Substitutions in an antibody Fv modelled against flagellar protein FliT

The starting design is an antibody Fv that sits across the helices of the flagellar protein FliT from Bacillales, using loops from both chains. All structures and binding effects here are computed estimates that would have to be confirmed by experiment.

Target: MGHVLDLFQDLINECTSVQEEIHKLNSLESDLKTKKLVLQSAANLSSNQSDIEYFHSEIQKVYIEQQRVTKEKAQQQMRYRDLVRRVNVIETVAKQFEQKE

Starting design: VH: EVQLQQSGAELVKPGASVKISCKASGYISEYDAFNWVKQSRGKSLEWIGYIILEDGKANYNQRFKGKATLTVDKSSSTAYIQLNSLTSEDSAVYYCARSLGPILSILDYWGQGTSVTVSS VL: DIVMTQTTSSLSASLGDRVTISCRASQDISYRLNWYQQKPDGTVKLLLYYASSLRSGVPSRFSGSGSGTDYSLTISNLEPEDIATYYCQQFNSNPLTFGGGTKLEIK

Modelled complex:
Amino acid sequence: MGHVLDLFQDLINECTSVQEEIHKLNSLESDLKTKKLVLQSAANLSSNQSDIEYFHSEIQKVYIEQQRVTKEKAQQQMRYRDLVRRVNVIETVAKQFEQKE
Amino acid sequence: EVQLQQSGAELVKPGASVKISCKASGYISEYDAFNWVKQSRGKSLEWIGYIILEDGKANYNQRFKGKATLTVDKSSSTAYIQLNSLTSEDSAVYYCARSLGPILSILDYWGQGTSVTVSS
Amino acid sequence: DIVMTQTTSSLSASLGDRVTISCRASQDISYRLNWYQQKPDGTVKLLLYYASSLRSGVPSRFSGSGSGTDYSLTISNLEPEDIATYYCQQFNSNPLTFGGGTKLEIK
Repeated sequence: MGHVLDLFQDLINECTSVQEEIHKLNSLESDLKTKKLVLQSAANLSSNQSDIEYFHSEIQKVYIEQQRVTKEKAQQQMRYRDLVRRVNVIETVAKQFEQKE
Repeated sequence: EVQLQQSGAELVKPGASVKISCKASGYISEYDAFNWVKQSRGKSLEWIGYIILEDGKANYNQRFKGKATLTVDKSSSTAYIQLNSLTSEDSAVYYCARSLGPILSILDYWGQGTSVTVSS
Repeated sequence: DIVMTQTTSSLSASLGDRVTISCRASQDISYRLNWYQQKPDGTVKLLLYYASSLRSGVPSRFSGSGSGTDYSLTISNLEPEDIATYYCQQFNSNPLTFGGGTKLEIK
């Protein structure tokens, strides 16, 4: 009994932790989108070729980071989904055992 | 962290309908449920039902079948409750709350509440 | 439907006091009970879940106990922010049901 309640607490705490990570990744996605738009606008306004090349190089770095964040977010979303499914299965089983007793 | 933002207060006439929204600003998975809870003035909280964001499947308290209709919009992570054929008994604050699924009904995040006043 | 009863509808206590709020179910709910705090402005938050598990971020002066049909919330060392109404809620079976609430006031 106490060990089952500890399991629920651990899993629910992990759900909360993963959700906080997804929130951080969402914020980073928004920041990267803004940074990309600023860099694109700077490249469009520039008449110096060296500056234009610099801005396009920075845009490429942002793109790479966007791909990384997208992948990490998908992994954390999958982890969260699995945790929630498992918590609900464990509750279903716990109720069945208690009803038999 | 999940935040649930509800639409604003409603003042409506008897017989009308009202639709309240609840927008989640965090991640909601296919197993998470939006719950709706009614609180009438001077009374306790009453569970209306829940709806699952991913598949739109709802489960209702029998007392609210025909009164309440729960829907979701997946693209905006928004749940809705529509209240029909309003009477003064429907005047209340309506809350949305998230649970970690339909079975483990622990309401761990709550919206700010939406006041509905039904008056002639 | 499972009827949840909080027999004490209001409590008055002093800062630093220890108070216990009781909740009784009409049938065995096997620890499937949550406690919520509703502030005067209407804000609701989860304090404890599954009878005794403390939600992350909730002060340790809040604790829960009980089994079967009888459960309680204990608040030790009352602070001014503890002015609120406290609700129990069962999730053993649908429909989910709440107690009538216990309003806590600080003298």

Numbering is sequential along each chain. Binder residues are labelled heavy or light, and unlabelled residues are FliT's. Heavy CDR1 lies against Q19, I22 and the stretch from Q77 to R85, while heavy CDR3 reaches I12, V84, V87, N88 and E91. The light chain covers the hydrophobic L5, F8 and I12 and the charged E91, K95 and E98. Each variant is compared with its parent, the best design so far.

Heavy Y31->W with heavy R98->L gives a large predicted loss. In the parent, heavy Y31 rests against R81, V84 and R85, and heavy R98 in CDR3 hydrogen-bonds to Q19 and Y80. The variant has no reliable pose. Tryptophan may crowd the helix and leucine cannot make those bonds, but their effects cannot be separated.

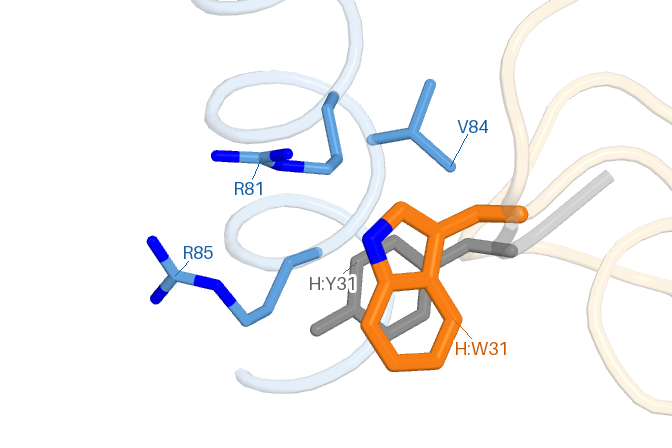
Heavy Y31->W overlaid on the parent's pose near R81, V84 and R85, with the old side chain gray, the new one orange and FliT residues blue. Only one of the repeated predictions is pictured each time, with dashes for its possible hydrogen bonds; the discussion ignores those that don't recur across predictions.

Light S53->L, in CDR2, makes a better predicted binder. Serine only grazes L5 and Q9, whereas leucine packs against both, plausibly extending the hydrophobic patch beside light Y50. Elsewhere heavy V2 meets Q19 and heavy L100 leaves I12. This variant becomes the parent.

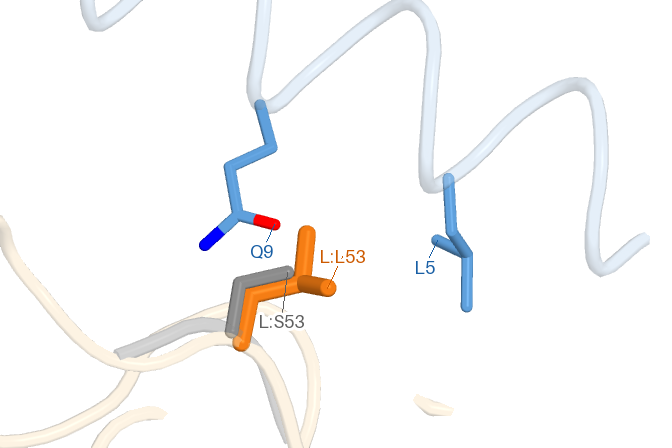
Light S53->L beside FliT L5 and Q9.

With light Y50->I and light F91->N, predicted affinity is much lower. The tyrosine covers L5 and F8 and hydrogen-bonds to E91, which light F91 in CDR3 only brushes. The variant cannot be placed with confidence. Losing the tyrosine's ring and hydroxyl is a likely cause, though the phenylalanine could matter for loop support.

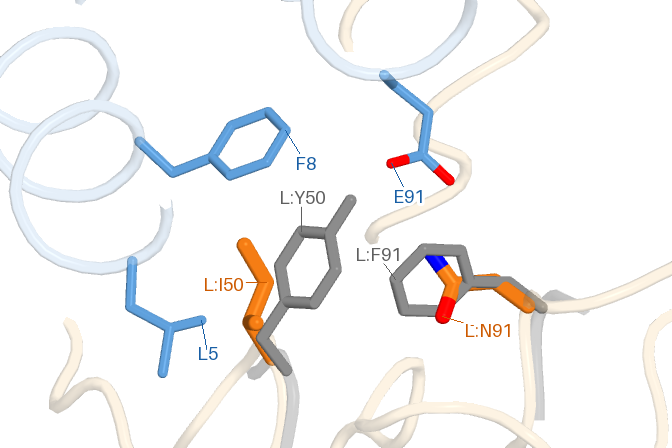
Light Y50->I and light F91->N with FliT L5, F8 and E91.

Light Y49->R plus light S56->L leaves predicted affinity about the same. Framework position 49 trades packing on I12 for hydrogen bonds to Q9 and N13, and CDR2 position 56 goes from skimming N13 to resting on T16. Heavy L104 also gains contacts with I12 and N88. The gains may simply offset the loss, and the parent stays.

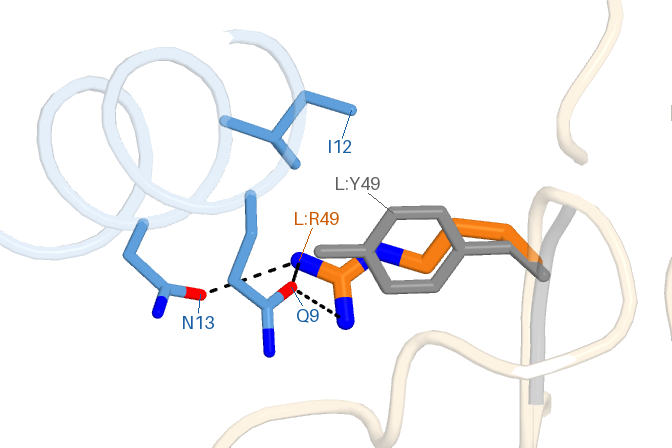
Light Y49->R among FliT Q9, I12 and N13.

Heavy Y31->I is about level with the parent in silico and is not kept. Isoleucine holds R81 and V84 but gives up R85, suggesting that an aliphatic group can stand in for the ring. Among other shifts, heavy E30 loses its salt bridge to R81, and heavy Y109 replaces heavy R98 in bonding to Q19.

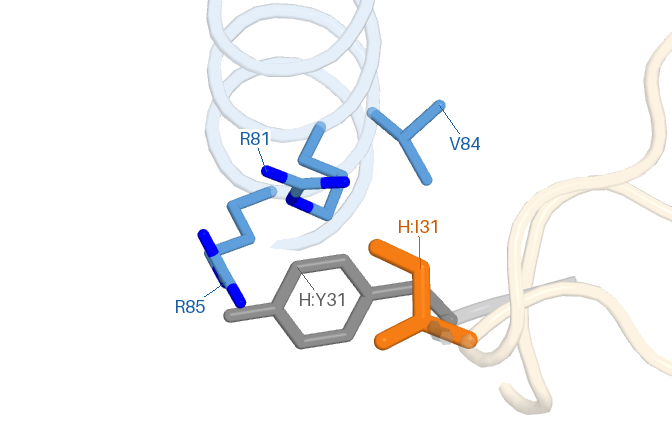
Heavy Y31->I against FliT R81, V84 and R85.

Light R32->K, in CDR1, is expected to reduce affinity sharply. Arginine forms salt bridges with both E91 and E98, and the lysine variant has no dependable pose. Since the charge is unchanged, arginine's reach and broad guanidinium group probably matter for spanning the glutamates.

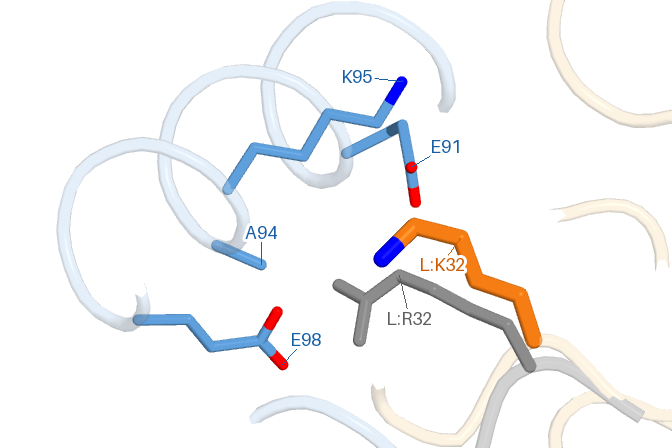
Light R32->K with FliT E91, A94, K95 and E98.

Heavy L100->G, in CDR3, is a far poorer predicted binder. The parent's backbone hydrogen bond from this position to N88 disappears, and heavy CDR1 loses packing on Q77 and R85. Glycine could make the same backbone bond, so the leucine presumably helps hold the loop in shape.

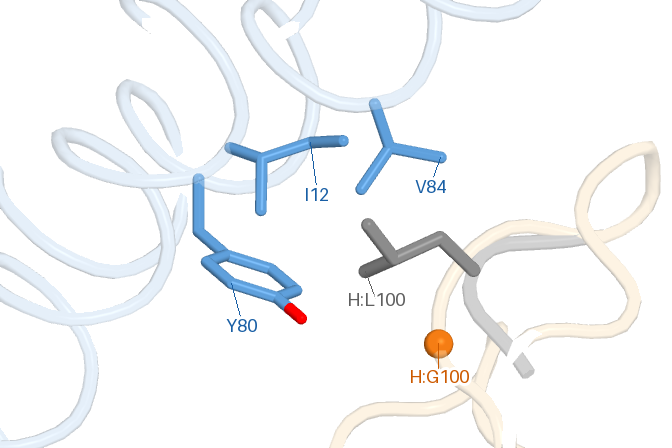
Heavy L100->G near FliT I12, Y80 and V84.

Heavy E30->L with light Y50->Q underperforms badly in silico. Leucine cannot keep the heavy CDR1 salt bridge to R81, and glutamine, though able to hydrogen-bond, lacks the ring that covers L5 and F8. No trustworthy pose emerges, and either substitution could be responsible.

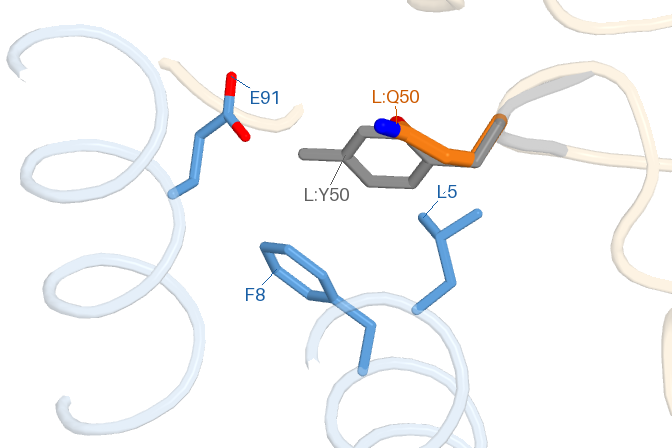
Light Y50->Q overlaid on the parent's pose by FliT L5, F8 and E91.

For heavy I103->T, predicted affinity is lower. This CDR3 isoleucine leans on E91, while the smaller, more polar threonine finds no stable contact. The pose shifts, and heavy Y27 loses its backbone bond to Q19 and its packing on Q77. Nonpolar bulk seems useful here even against a glutamate, whose side chain has a hydrocarbon stem.

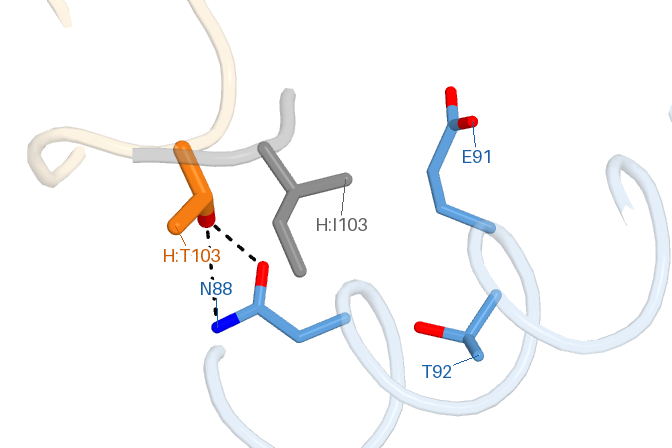
Heavy I103->T beside FliT N88, E91 and T92.

Combining heavy L100->N and light Y49->Q brings a large predicted loss. In the parent, the leucine's backbone bonds to N88 and the tyrosine lies on I12. Both become polar amides, which may suit this largely hydrophobic region poorly, but the pose is too uncertain to confirm that.

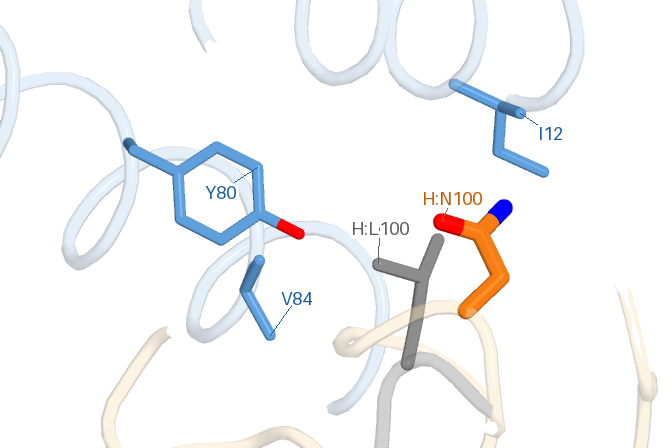
Heavy L100->N overlaid on the parent's pose near FliT I12, Y80 and V84.

Heavy Y27->T and heavy L104->E together make a much poorer predicted binder. The CDR1 tyrosine spans I22, Q77 and Y80, and the CDR3 leucine sits against V87 and E91. With no reliable pose, the explanation is inference: threonine covers less surface, and glutamate would put a negative charge next to E91.

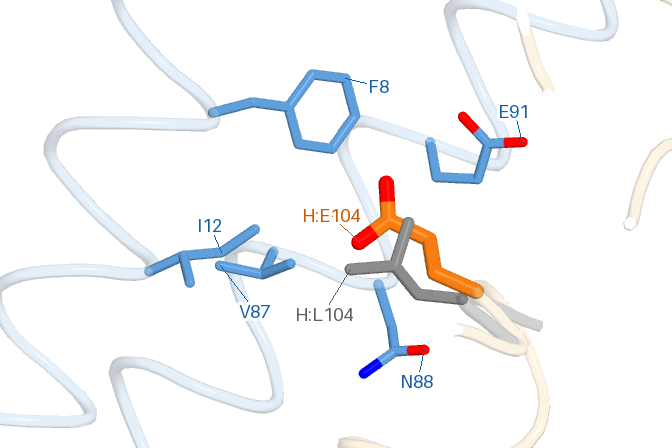
Heavy L104->E overlaid on the parent's pose among FliT F8, I12, V87, N88 and E91.

Light Y50->I, now paired with light S52->Y, is expected to reduce affinity greatly. Light S52 hardly reaches L5 in the parent, and the variant cannot be confidently positioned. A tyrosine further along CDR2 apparently does not replace what light Y50 does at L5, F8 and E91, and it might do harm of its own.

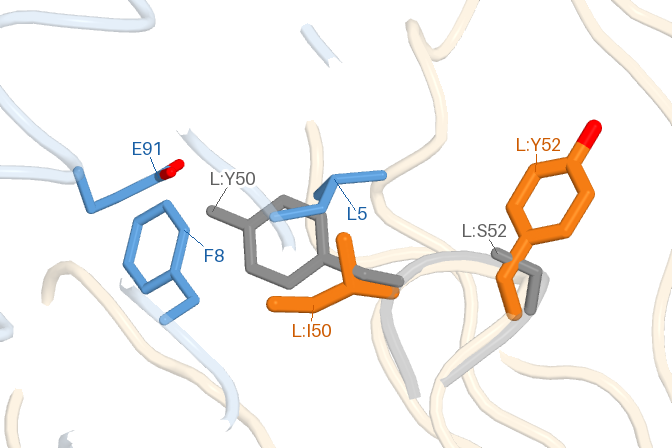
Light Y50->I and light S52->Y overlaid on the parent's pose by FliT L5, F8 and E91.

With heavy E30->I and light Y49->R, predicted affinity is far lower. The substitutions remove the carboxylate paired with R81 and the ring on I12, leaving no convincing pose. The arginine was tolerated alongside light S56->L, and the salt bridge was lost without clear cost with heavy Y31->I, so these contacts alone do not explain the drop.

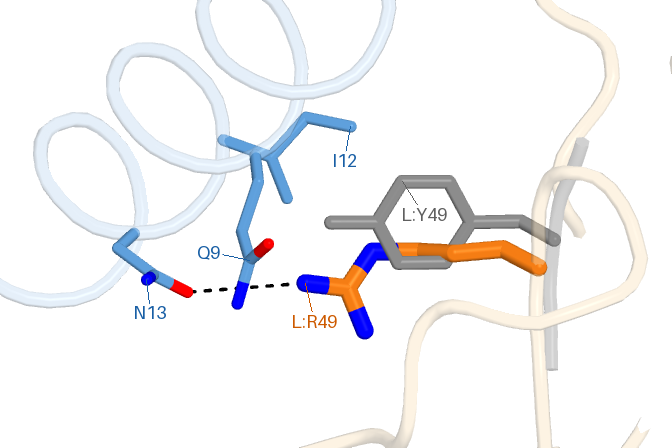
Light Y49->R with FliT Q9, I12 and N13.

Heavy G26->D with heavy G101->S outperforms the parent in silico. The glycines make only glancing contact, with H23 and N88 respectively. Aspartate in CDR1 now packs against H23 and hydrogen-bonds to it and N26, while serine in CDR3 hydrogen-bonds to N88. Heavy I103 also gains packing on N88, although heavy Y27 loses its backbone bond to Q19. Both substitutions give polar FliT side chains a partner, and either may drive the gain. Both are carried forward.

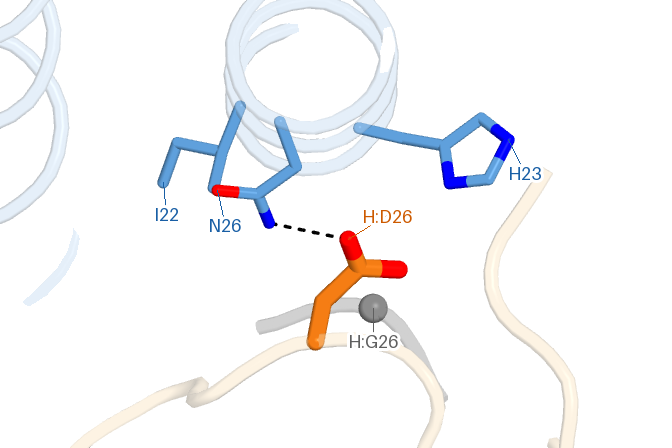
Heavy G26->D next to FliT I22, H23 and N26.

Heavy L104->V plus light N92->D yields a predicted gain and becomes the parent. Valine gives up F8 but keeps V87 and E91, and heavy L100 now packs on I12 and V87. In light CDR3, aspartate retains the backbone bond to K95 and turns the side-chain hydrogen bond into a salt bridge. Charge pairing is an appealing explanation, but the repacking could also contribute.

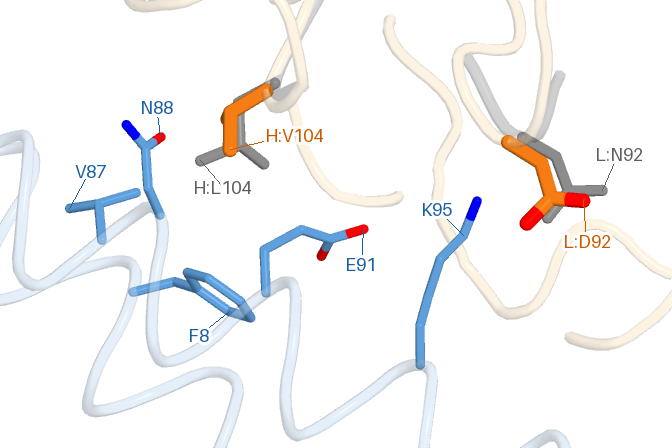
Heavy L104->V and light N92->D with FliT F8, V87, N88, E91 and K95.

Light Y31->D makes no appreciable difference to predicted affinity and is not adopted. This CDR1 tyrosine only skims L5, and the aspartate only skims M1, as expected at the edge of an interface. Neighbouring light R32 loses packing on E91 but also escapes the like charge of K95, changes that may cancel.

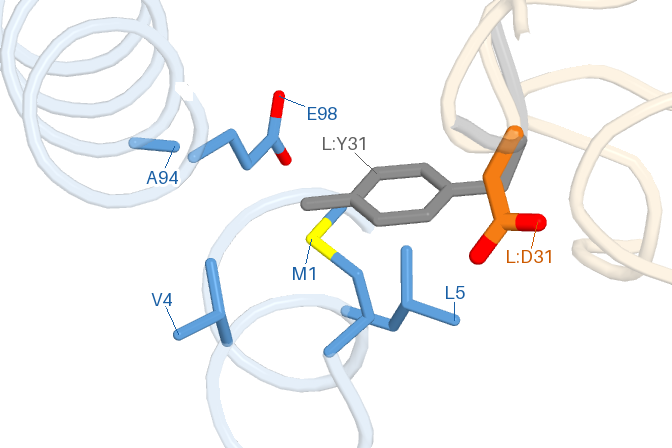
Light Y31->D near FliT M1, V4, L5, A94 and E98.

Heavy V104->P strongly underperforms in silico. Valine's packing on V87 and E91 is gone, and proline makes no lasting contact. The pose moves, separating heavy R98 from Y80 and heavy L100 from V84. Proline's constrained backbone probably distorts CDR3.

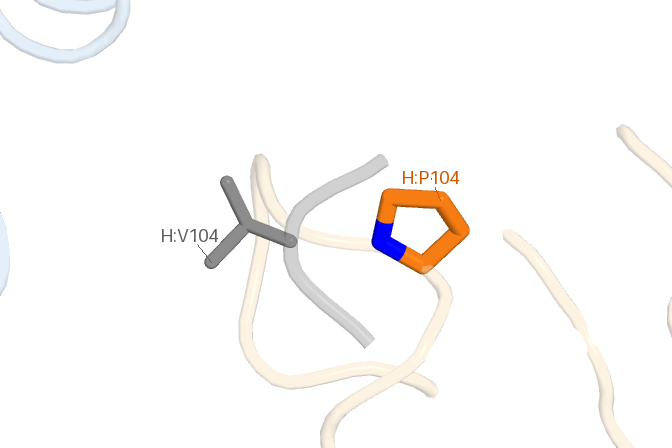
Heavy V104->P, with the parent overlaid on the variant's pose.

The best design overall carries heavy G26->D, G101->S and L104->V with light S53->L and N92->D. It is a far better predicted binder than the starting design, and its modelled interface is moderately confident.

Final design: VH: EVQLQQSGAELVKPGASVKISCKASDYISEYDAFNWVKQSRGKSLEWIGYIILEDGKANYNQRFKGKATLTVDKSSSTAYIQLNSLTSEDSAVYYCARSLSPIVSILDYWGQGTSVTVSS VL: DIVMTQTTSSLSASLGDRVTISCRASQDISYRLNWYQQKPDGTVKLLLYYASLLRSGVPSRFSGSGSGTDYSLTISNLEPEDIATYYCQQFDSNPLTFGGGTKLEIK

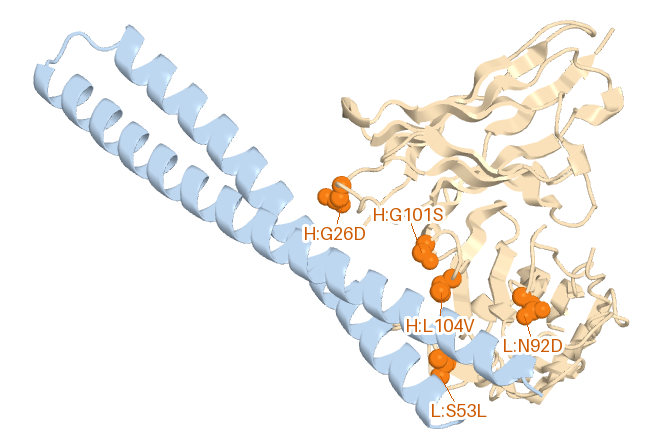
The final complex, with FliT pale blue, the binder pale orange and side chains that differ from the start as orange spheres.

Against this face of FliT, the predictions favor a hydrophobic centre with well-matched polar partners. In heavy CDR3 that means leucine at 100, isoleucine at 103 and valine or leucine at 104, covering I12 and the helix from V84 to E91. On the light chain it means leucine at 53 against L5 and Q9, and probably tyrosine at 50, although that residue is only ever replaced alongside another. The favored polar arrangement has light R32 spanning E91 and E98, light D92 at K95, heavy D26 at H23 and N26, and heavy S101 at N88, with the last three supported only by paired substitutions.

Heavy 31 accepts isoleucine, light 31 accepts aspartate, and light 49 takes arginine in one pairing but not another. Heavy Y27, E30 and R98 are prudent to keep, though their individual roles are not isolated. The predictions argue most directly against glycine at heavy 100, threonine at heavy 103, proline at heavy 104 and lysine at light 32.